# A helical minibinder against an antibiotic biosynthesis monooxygenase family protein

The target was an antibiotic biosynthesis monooxygenase family protein from the Bacteroidota/Chlorobiota group, possibly a single domain of it.

Target sequence: MIARTWHGVVPIEKGDAYYEYLLKTGLNDYQHTEGNLGLQVLRRSEGDKMHYFLITFWDSYEAIKAFAGEDYEKARYYPEDKAYLIEFEPFVTHYEVLYPPKR

Starting binder, 77 residues: QKSLLSEYAEIREEFIDEMEENPEEYAKKSEDEIFNELLDKLPEANGGKPIKVSPELQDILVEFVDKLDEFLEKHAQ

Modelled complex:
């Protein structure tokens, strides 16, 4: 099992609106992808910023490549993300899951 | 003397020129694919660090997306 992680930052006043936007865009794509085992959406406020972490779980790198392409370590963005994000991280990070969460 | 914002604007203009010179190649791509190709050029210029989105950079990206929409609409037939 592989965890694929993404970090983003939005203005604090857009924190709730960004979650609604994620529900309509990115989160649906993961749920209907073969080899995706689930996801978590985490957030943390920091002053005038809201940090978002997406953790998606996968059964293989082949499934990740089928979803994200051969250059799977690059972060992927929608054009509409420019209305929310105050940082574009160029890469996502992958981790081996040693002790998976229970269903 | 080159500012970071002038580098982003140059990359945008060079990419728009590439699309106009190769319309059949880019007309086959989605808006999302082309947007990410632009962003990929920006991180490489910054050595792989996060791109900070100032109001000025946001304006640069808005102009790119507007031109991208015009390009795709023009070649949608």
């Amino acid at each position: 099992m592989i965890a694929r992680t993404w970090h983003g930052v939005v203005p604090i006043e857009k924190g709730d609106a960004y979650y609604e936007y994620l529900l309509k865009t990115g989160l649906n794509d993961y749920q209907h992808t073969e080899g995706n085992l689930g996801l978590q959406v985490l957030r943390r406020s920091e002053g005038d910023k809201m940090h978002y972490f997406l953790i998606t779980f996968w059964d293989s790198y082949e499934a990740i490549k089928a979803f994200a392409g051969e250059d799977y370590e690059k972060a992927r963005y929608y054009p509409e993300d420019k209305a929310y994000l105050i940082e574009f991280e160029p890469f996502v990070t992958h981790y081996e899951v040693l002790y998976p969460p229970k269903r | 003397q080159k500012s970071l914002l002038s580098e982003y604007a140059e990359i945008r203009e060079e990419f728009i020129d590439e699309m106009e010179e190769n319309p059949e190649e880019y007309a086959k791509k989605s808006e999302d694919e082309i947007f990410n190709e632009l962003l990929d050029k920006l991180p490489e210029a910054n050595g792989g660090k996060p791109i900070k989105v100032s109001p000025e950079l946001q304006d640069i990206l808005v102009e790119f997306v507007d031109k991208l929409d015009e390009f795709l609409e023009k070649h949608a037939q």

All structures and outcomes below came from structure prediction, and no binding was measured.

The binder lay along a stretch of the target, mostly loop, running from Lys74 to Phe91. Binder helix 3 faced the target's Tyr77, Tyr78 and Pro79 and formed a salt bridge with its Lys74. The binder loop that followed made backbone hydrogen bonds with the target's Ile86 and Phe88, and helix 4 rested against the target's Lys82. Every replacement was made in the binder, starting from the best design so far.

## Helix 3 and the adjoining loop

The first design was D32M+V53Y. Binder Asp32 had rested on the target's Tyr78, while Val53 had nestled against the target's Ile86, Glu87 and Phe88, with a backbone hydrogen bond to Ile86. The pair was strongly disfavored by the calculation, and no reliable binding mode emerged. A tyrosine may be too bulky for the space that valine filled, but its effect could not be separated from that of the methionine.

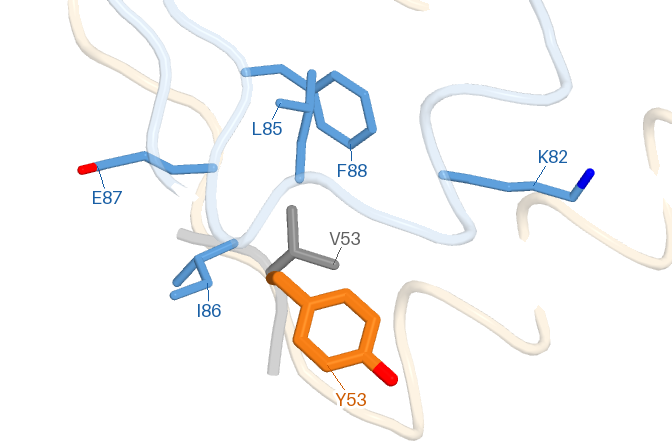
V53Y beside the target's Ile86, Glu87 and Phe88, with the old side chain in gray, the new one in orange and target residues in blue. In every panel, a dashed line is a polar contact in that particular model; the text follows the consensus of the predictions, so the two can differ.

In L39R+E44L, binder Leu39 had sat against the target's Tyr77 and Phe88, whereas Glu44 had made no lasting contact. This combination was predicted to be highly deleterious, leaving the binder's placement uncertain. Putting a charged arginine where leucine had met aromatic rings seemed the likelier cause, although neither replacement was tried alone.

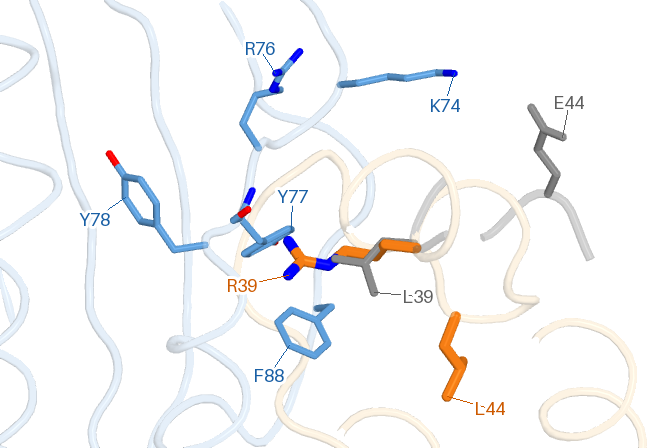
L39R+E44L laid onto the earlier design's pose, near the target's Arg76, Tyr77 and Phe88.

I51F changed a binder loop residue that both touched the target's Phe88 and hydrogen-bonded to it, backbone to backbone. The modelled interaction got much weaker, and no dependable complex was found. A rigid ring may have been hard to fit where the two backbones had to approach so closely.

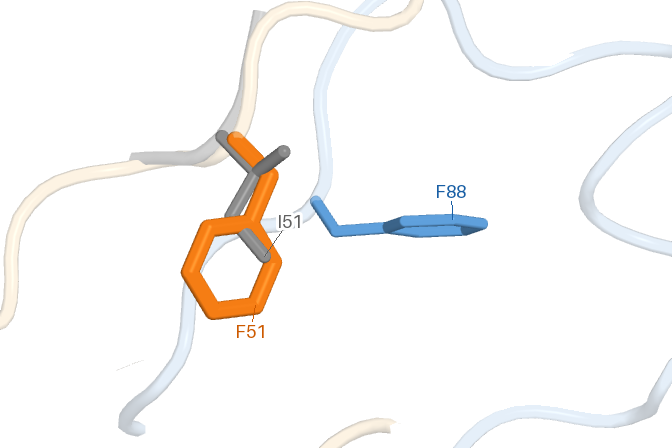
I51F next to the target's Phe88.

## Helix 4 and the loop before it

V62D replaced a helix 4 valine that had leaned on the target's Lys82. It was favored by the calculation and became the best design so far. Asp62 kept that contact and added a salt bridge, which probably explained the gain: valine could meet only the lysine's hydrocarbon stem, while aspartate also paired with its charge. Elsewhere, binder Pro50 reached the target's Pro90, Asn36 no longer packed against the target's Tyr77, and Val65 drew away from the lysine.

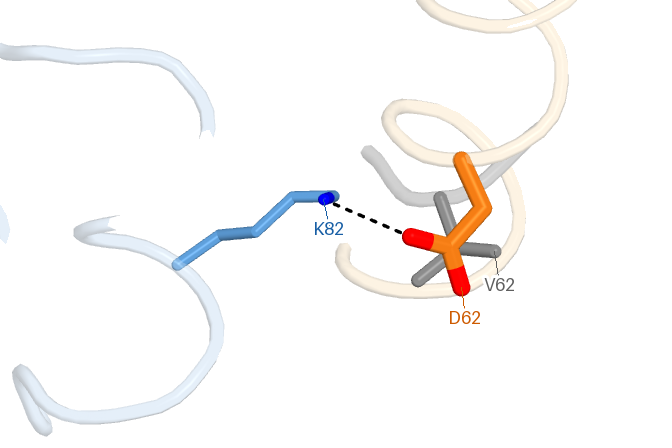
V62D beside the target's Lys82.

With Asp62 in place, V53L+L61D altered the binder valine lying against the target's Ile86, Glu87 and Phe88, along with a leucine resting on the target's Lys82. The pair was predicted to be strongly deleterious and gave no trustworthy pose. Aspartate at 61 may have removed useful nonpolar surface and crowded another negative charge beside Asp62, or leucine may have been the wrong shape for position 53.

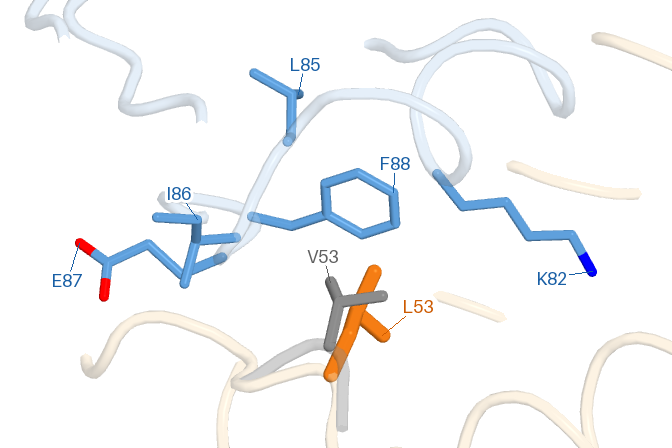
V53L near the target's Lys82, Ile86, Glu87 and Phe88.

K49I concerned a binder loop lysine that only grazed the target's Phe88 and Pro90. The replacement was predicted to be neutral and was not kept. Ile49 merely brushed Pro90, so this position was probably too peripheral for added hydrophobicity to matter.

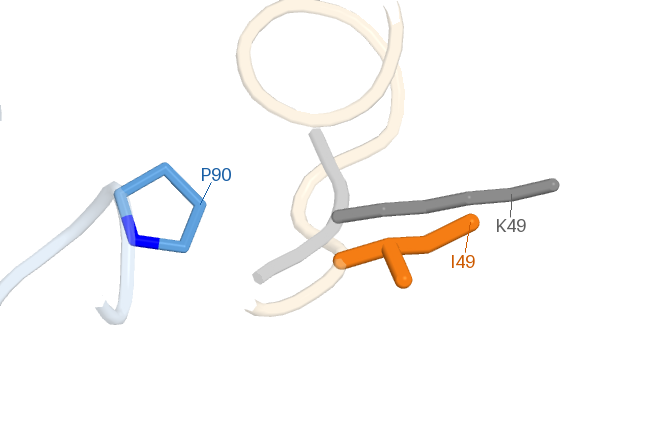
K49I near the target's Pro90.

## The face of helix 3

N36L+D40E changed two polar binder residues. Asn36 had hydrogen-bonded to the backbone of the target's Tyr77, and Asp40 had formed the salt bridge with the target's Lys74. The modelled interaction got far weaker, with no well-defined complex. A leucine side chain cannot make that hydrogen bond, and the longer glutamate may have misplaced the charge; either could have contributed.

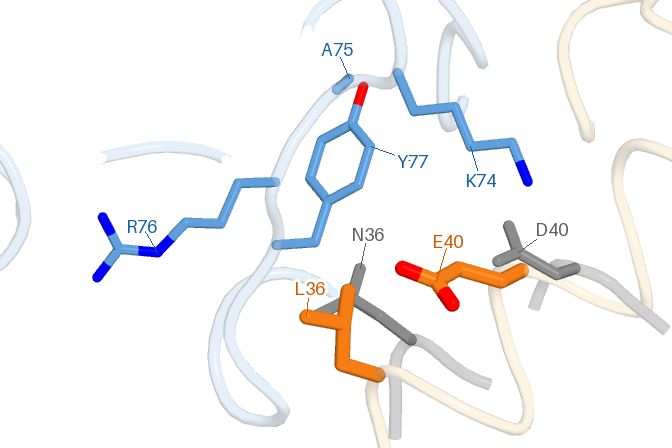
N36L+D40E facing the target's Lys74, Arg76 and Tyr77.

Binder Phe35, changed in F35L, had spanned the target's Tyr77, Tyr78 and Pro79. The calculation disfavored this replacement by a wide margin. Leu35 still touched the proline but reached neither tyrosine, and binder Pro50 lost its contact with the target's Pro90. Hydrophobicity alone was apparently not enough here, where the reach and flat face of a ring suited the tyrosines.

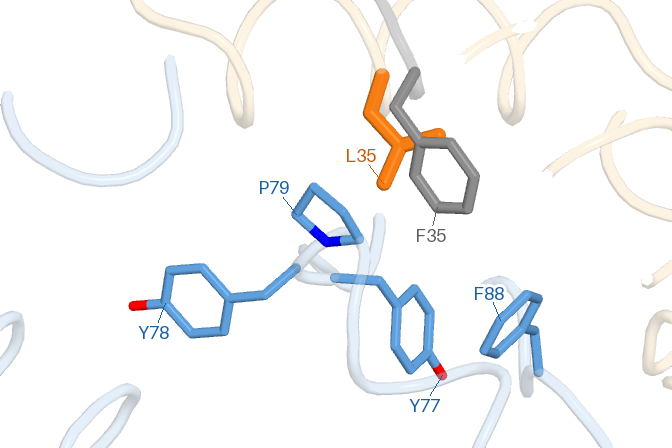
F35L against the target's Tyr77, Tyr78 and Pro79.

## Side chains around the target's Phe88 and Pro79

V53I lengthened the binder valine that lay against the target's Ile86, Glu87 and Phe88. It was predicted to be neutral, so valine stayed. Ile53 preserved those contacts and the backbone hydrogen bond and also reached the target's Lys82, while binder Phe35 now touched the target's Phe88. The added contacts brought no clear benefit. Isoleucine shares valine's branching next to the backbone, which may be why it was tolerated, although tyrosine and leucine had been tried here only alongside other replacements.

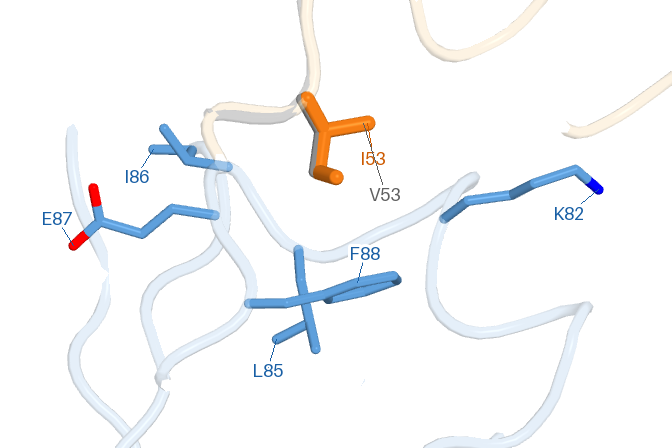
V53I among the target's Lys82, Ile86, Glu87 and Phe88.

E31L replaced a helix 3 glutamate that touched the target's Pro79. The modelled interaction was essentially unchanged, and the replacement was set aside. Leu31 met the same proline, suggesting that this spot cared little whether the side chain was acidic or nonpolar.

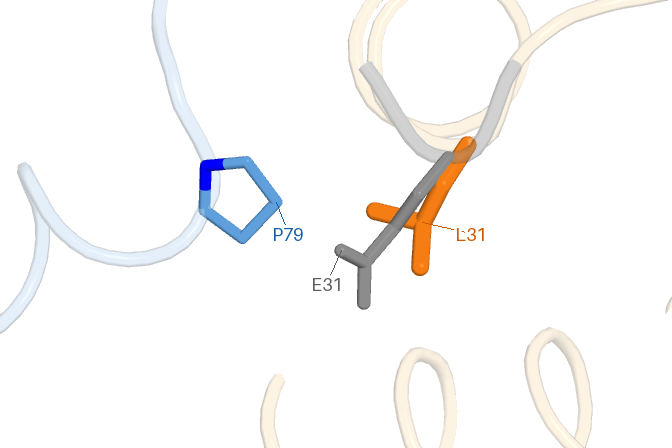
E31L beside the target's Pro79.

P43M changed a helix 3 proline that, in the best design so far, had no persistent contact with the target. It was predicted to be beneficial and was carried forward with Asp62. Met43 settled against the target's Phe88 and Pro90. Binder Leu61 also reached that phenylalanine, while Ile51 stopped packing against it. The long, flexible methionine probably covered nonpolar surface that proline could not, and removing a proline may also have steadied the helix.

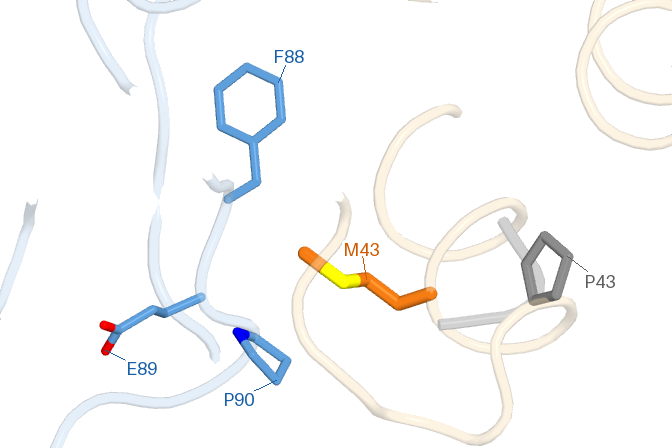
P43M near the target's Phe88, Glu89 and Pro90, with the old binder laid onto the new pose.

## Around the target's Tyr77 and Tyr78

D32H+Q58S combined a replacement in each contacting helix. Binder Asp32 had rested on the target's Tyr78, and Gln58 by now scarcely reached the target's Lys82. The modelled interaction got stronger, making this the best design so far. His32 kept the Tyr78 contact and added a hydrogen bond to the backbone of the target's Tyr77, while Ser58 tucked against Lys82.

Nearby, binder Leu57 and Val65 picked up the target's Phe88 and Pro79, respectively. Binder Glu31 left that proline, and Asp62 kept its salt bridge but no longer packed against the lysine. Histidine offers both a ring and a hydrogen-bonding group, and the small serine may have let helix 4 settle closer, but the credit belonged to the pair.

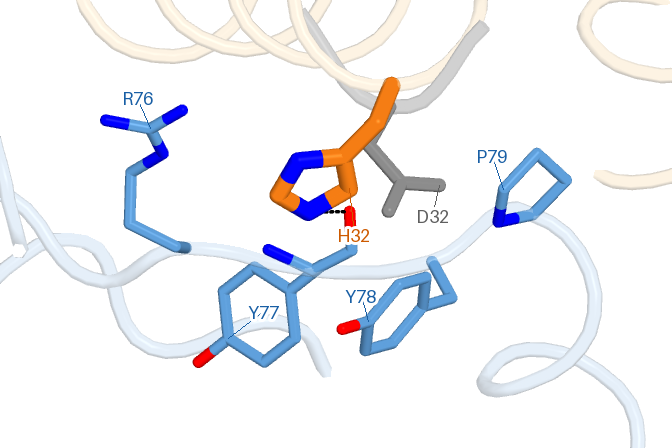
D32H beside the target's Tyr77, Tyr78 and Pro79.

F35V returned to the binder phenylalanine lying across the target's Tyr77, Tyr78 and Pro79. It was disfavored by the calculation. Like leucine before it, Val35 retained only the proline, and a new contact between binder Met43 and the target's Glu89 did not compensate. Both results pointed to a need for a side chain that could reach the tyrosines.

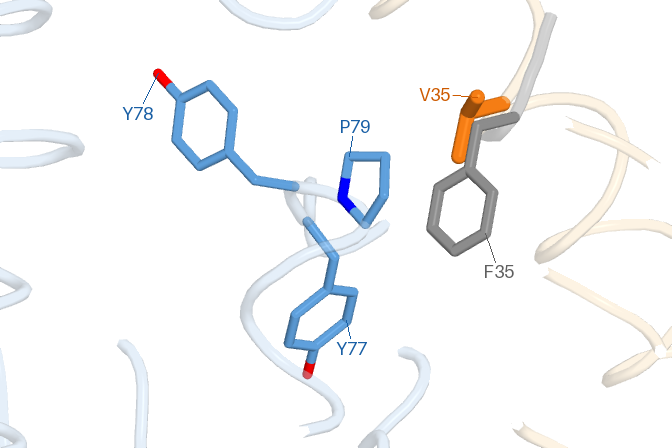
F35V facing the target's Tyr77, Tyr78 and Pro79.

In H32S+P50K, binder His32 had been engaging the target's Tyr77 and Tyr78, and Pro50 had lain against the target's Glu87, Glu89 and Pro90. The pair was predicted to be deleterious. Ser32 made only glancing contact with the tyrosines and lost the hydrogen bond. Lys50 stayed against the glutamates and formed a salt bridge with Glu87, but gave up Pro90.

Binder Leu57 and Ser58 also lost their contacts, and Glu31 returned to the target's Pro79, close to the like-charged Glu80. The new salt bridge apparently did not offset these changes, though the cost could not be assigned to either replacement.

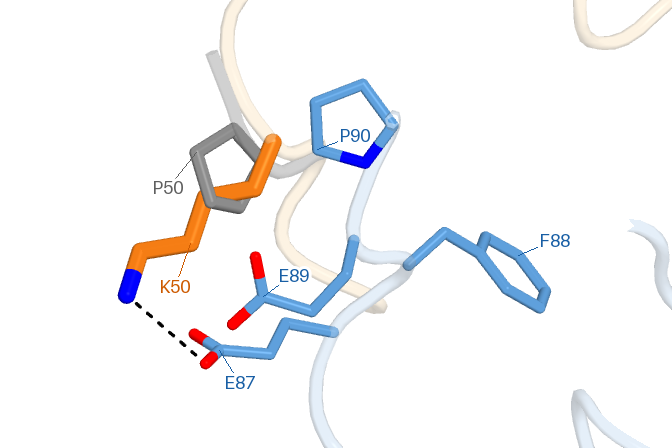
P50K near the target's Glu87, Glu89 and Pro90.

N36D put a charge on a binder residue that touched the target's Arg76 and hydrogen-bonded to the backbone of the target's Tyr77. The calculation strongly disfavored it. Yet Asp36 kept both interactions and added a salt bridge to Arg76, and binder His32 gained packing against Tyr77. Binder Ser58 lost the target's Lys82, and Glu31 again touched the target's Pro79, near Glu80. These contacts did not explain so large a drop. One possibility was the cost of partly burying a charge against the target's backbone.

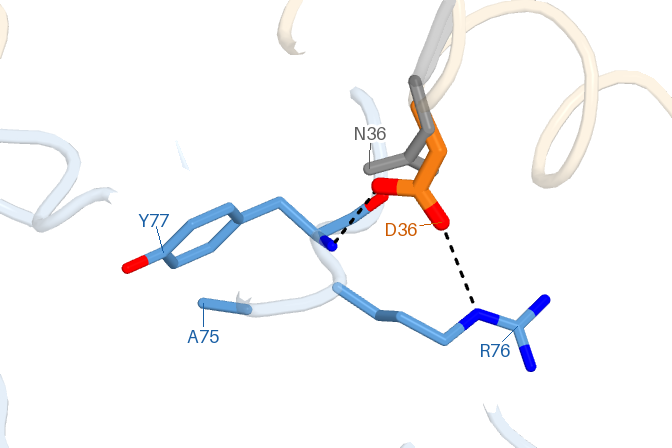
N36D beside the target's Ala75, Arg76 and Tyr77.

## The loop's backbone pairing

I51L changed a binder residue whose remaining contact was its backbone hydrogen bond with the target's Phe88. The replacement was predicted to be neutral and was not adopted. Leu51 kept the bond and packed against the phenylalanine, while binder Leu57 lost its contact there. Together with I51F, this suggested room for an aliphatic side chain of isoleucine's size, but not for a ring.

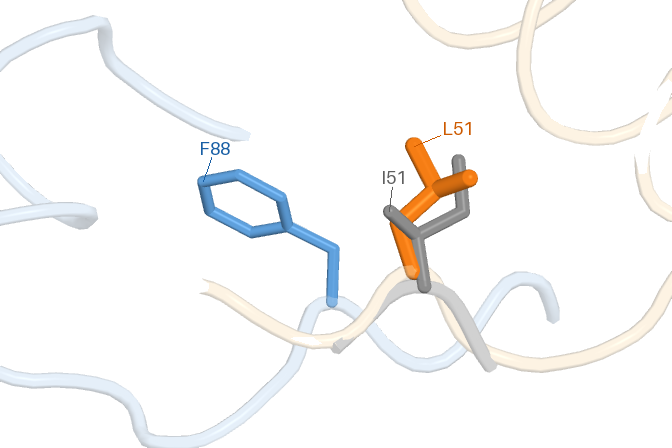
I51L next to the target's Phe88.

## The resulting complex

The best design overall carried D32H+P43M+Q58S+V62D. The calculation favored it far above the starting design and modelled its interface with confidence.

Final binder sequence: QKSLLSEYAEIREEFIDEMEENPEEYAKKSEHEIFNELLDKLMEANGGKPIKVSPELSDILDEFVDKLDEFLEKHAQ

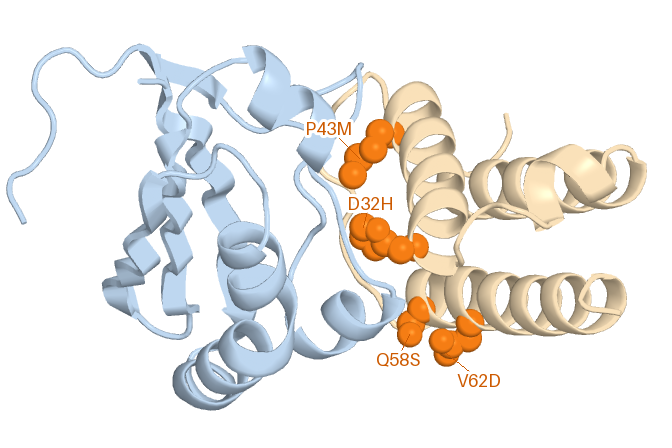
The whole final complex, with the target in pale blue, the binder in pale orange and the side chains that differ from the start as orange spheres.

## What this target wants from a binder

The predictions favored covering the target's Tyr77, Tyr78 and Pro79 with an aromatic ring at binder position 35, flanked by neutral Asn36 and by His32, both hydrogen-bonded to the Tyr77 backbone. Histidine's benefit was seen only together with Ser58. Around the target's Phe88, they favored nonpolar side chains: methionine at binder position 43, with leucines retained at 39, 57 and 61. The binder loop kept its backbone pairing with isoleucine or leucine at 51 and valine or isoleucine at 53. Aspartate at binder position 62 suited the target's Lys82, and Asp40 remained paired with the target's Lys74.

The calculations argued against smaller aliphatic residues at binder position 35, phenylalanine at 51 and aspartate at 36. Charges at 39 or 61 and tyrosine at 53 were suspect, but appeared only in paired replacements. Making positions 31 or 49 hydrophobic brought no predicted gain, and a new salt bridge was not by itself a sign of stronger predicted binding.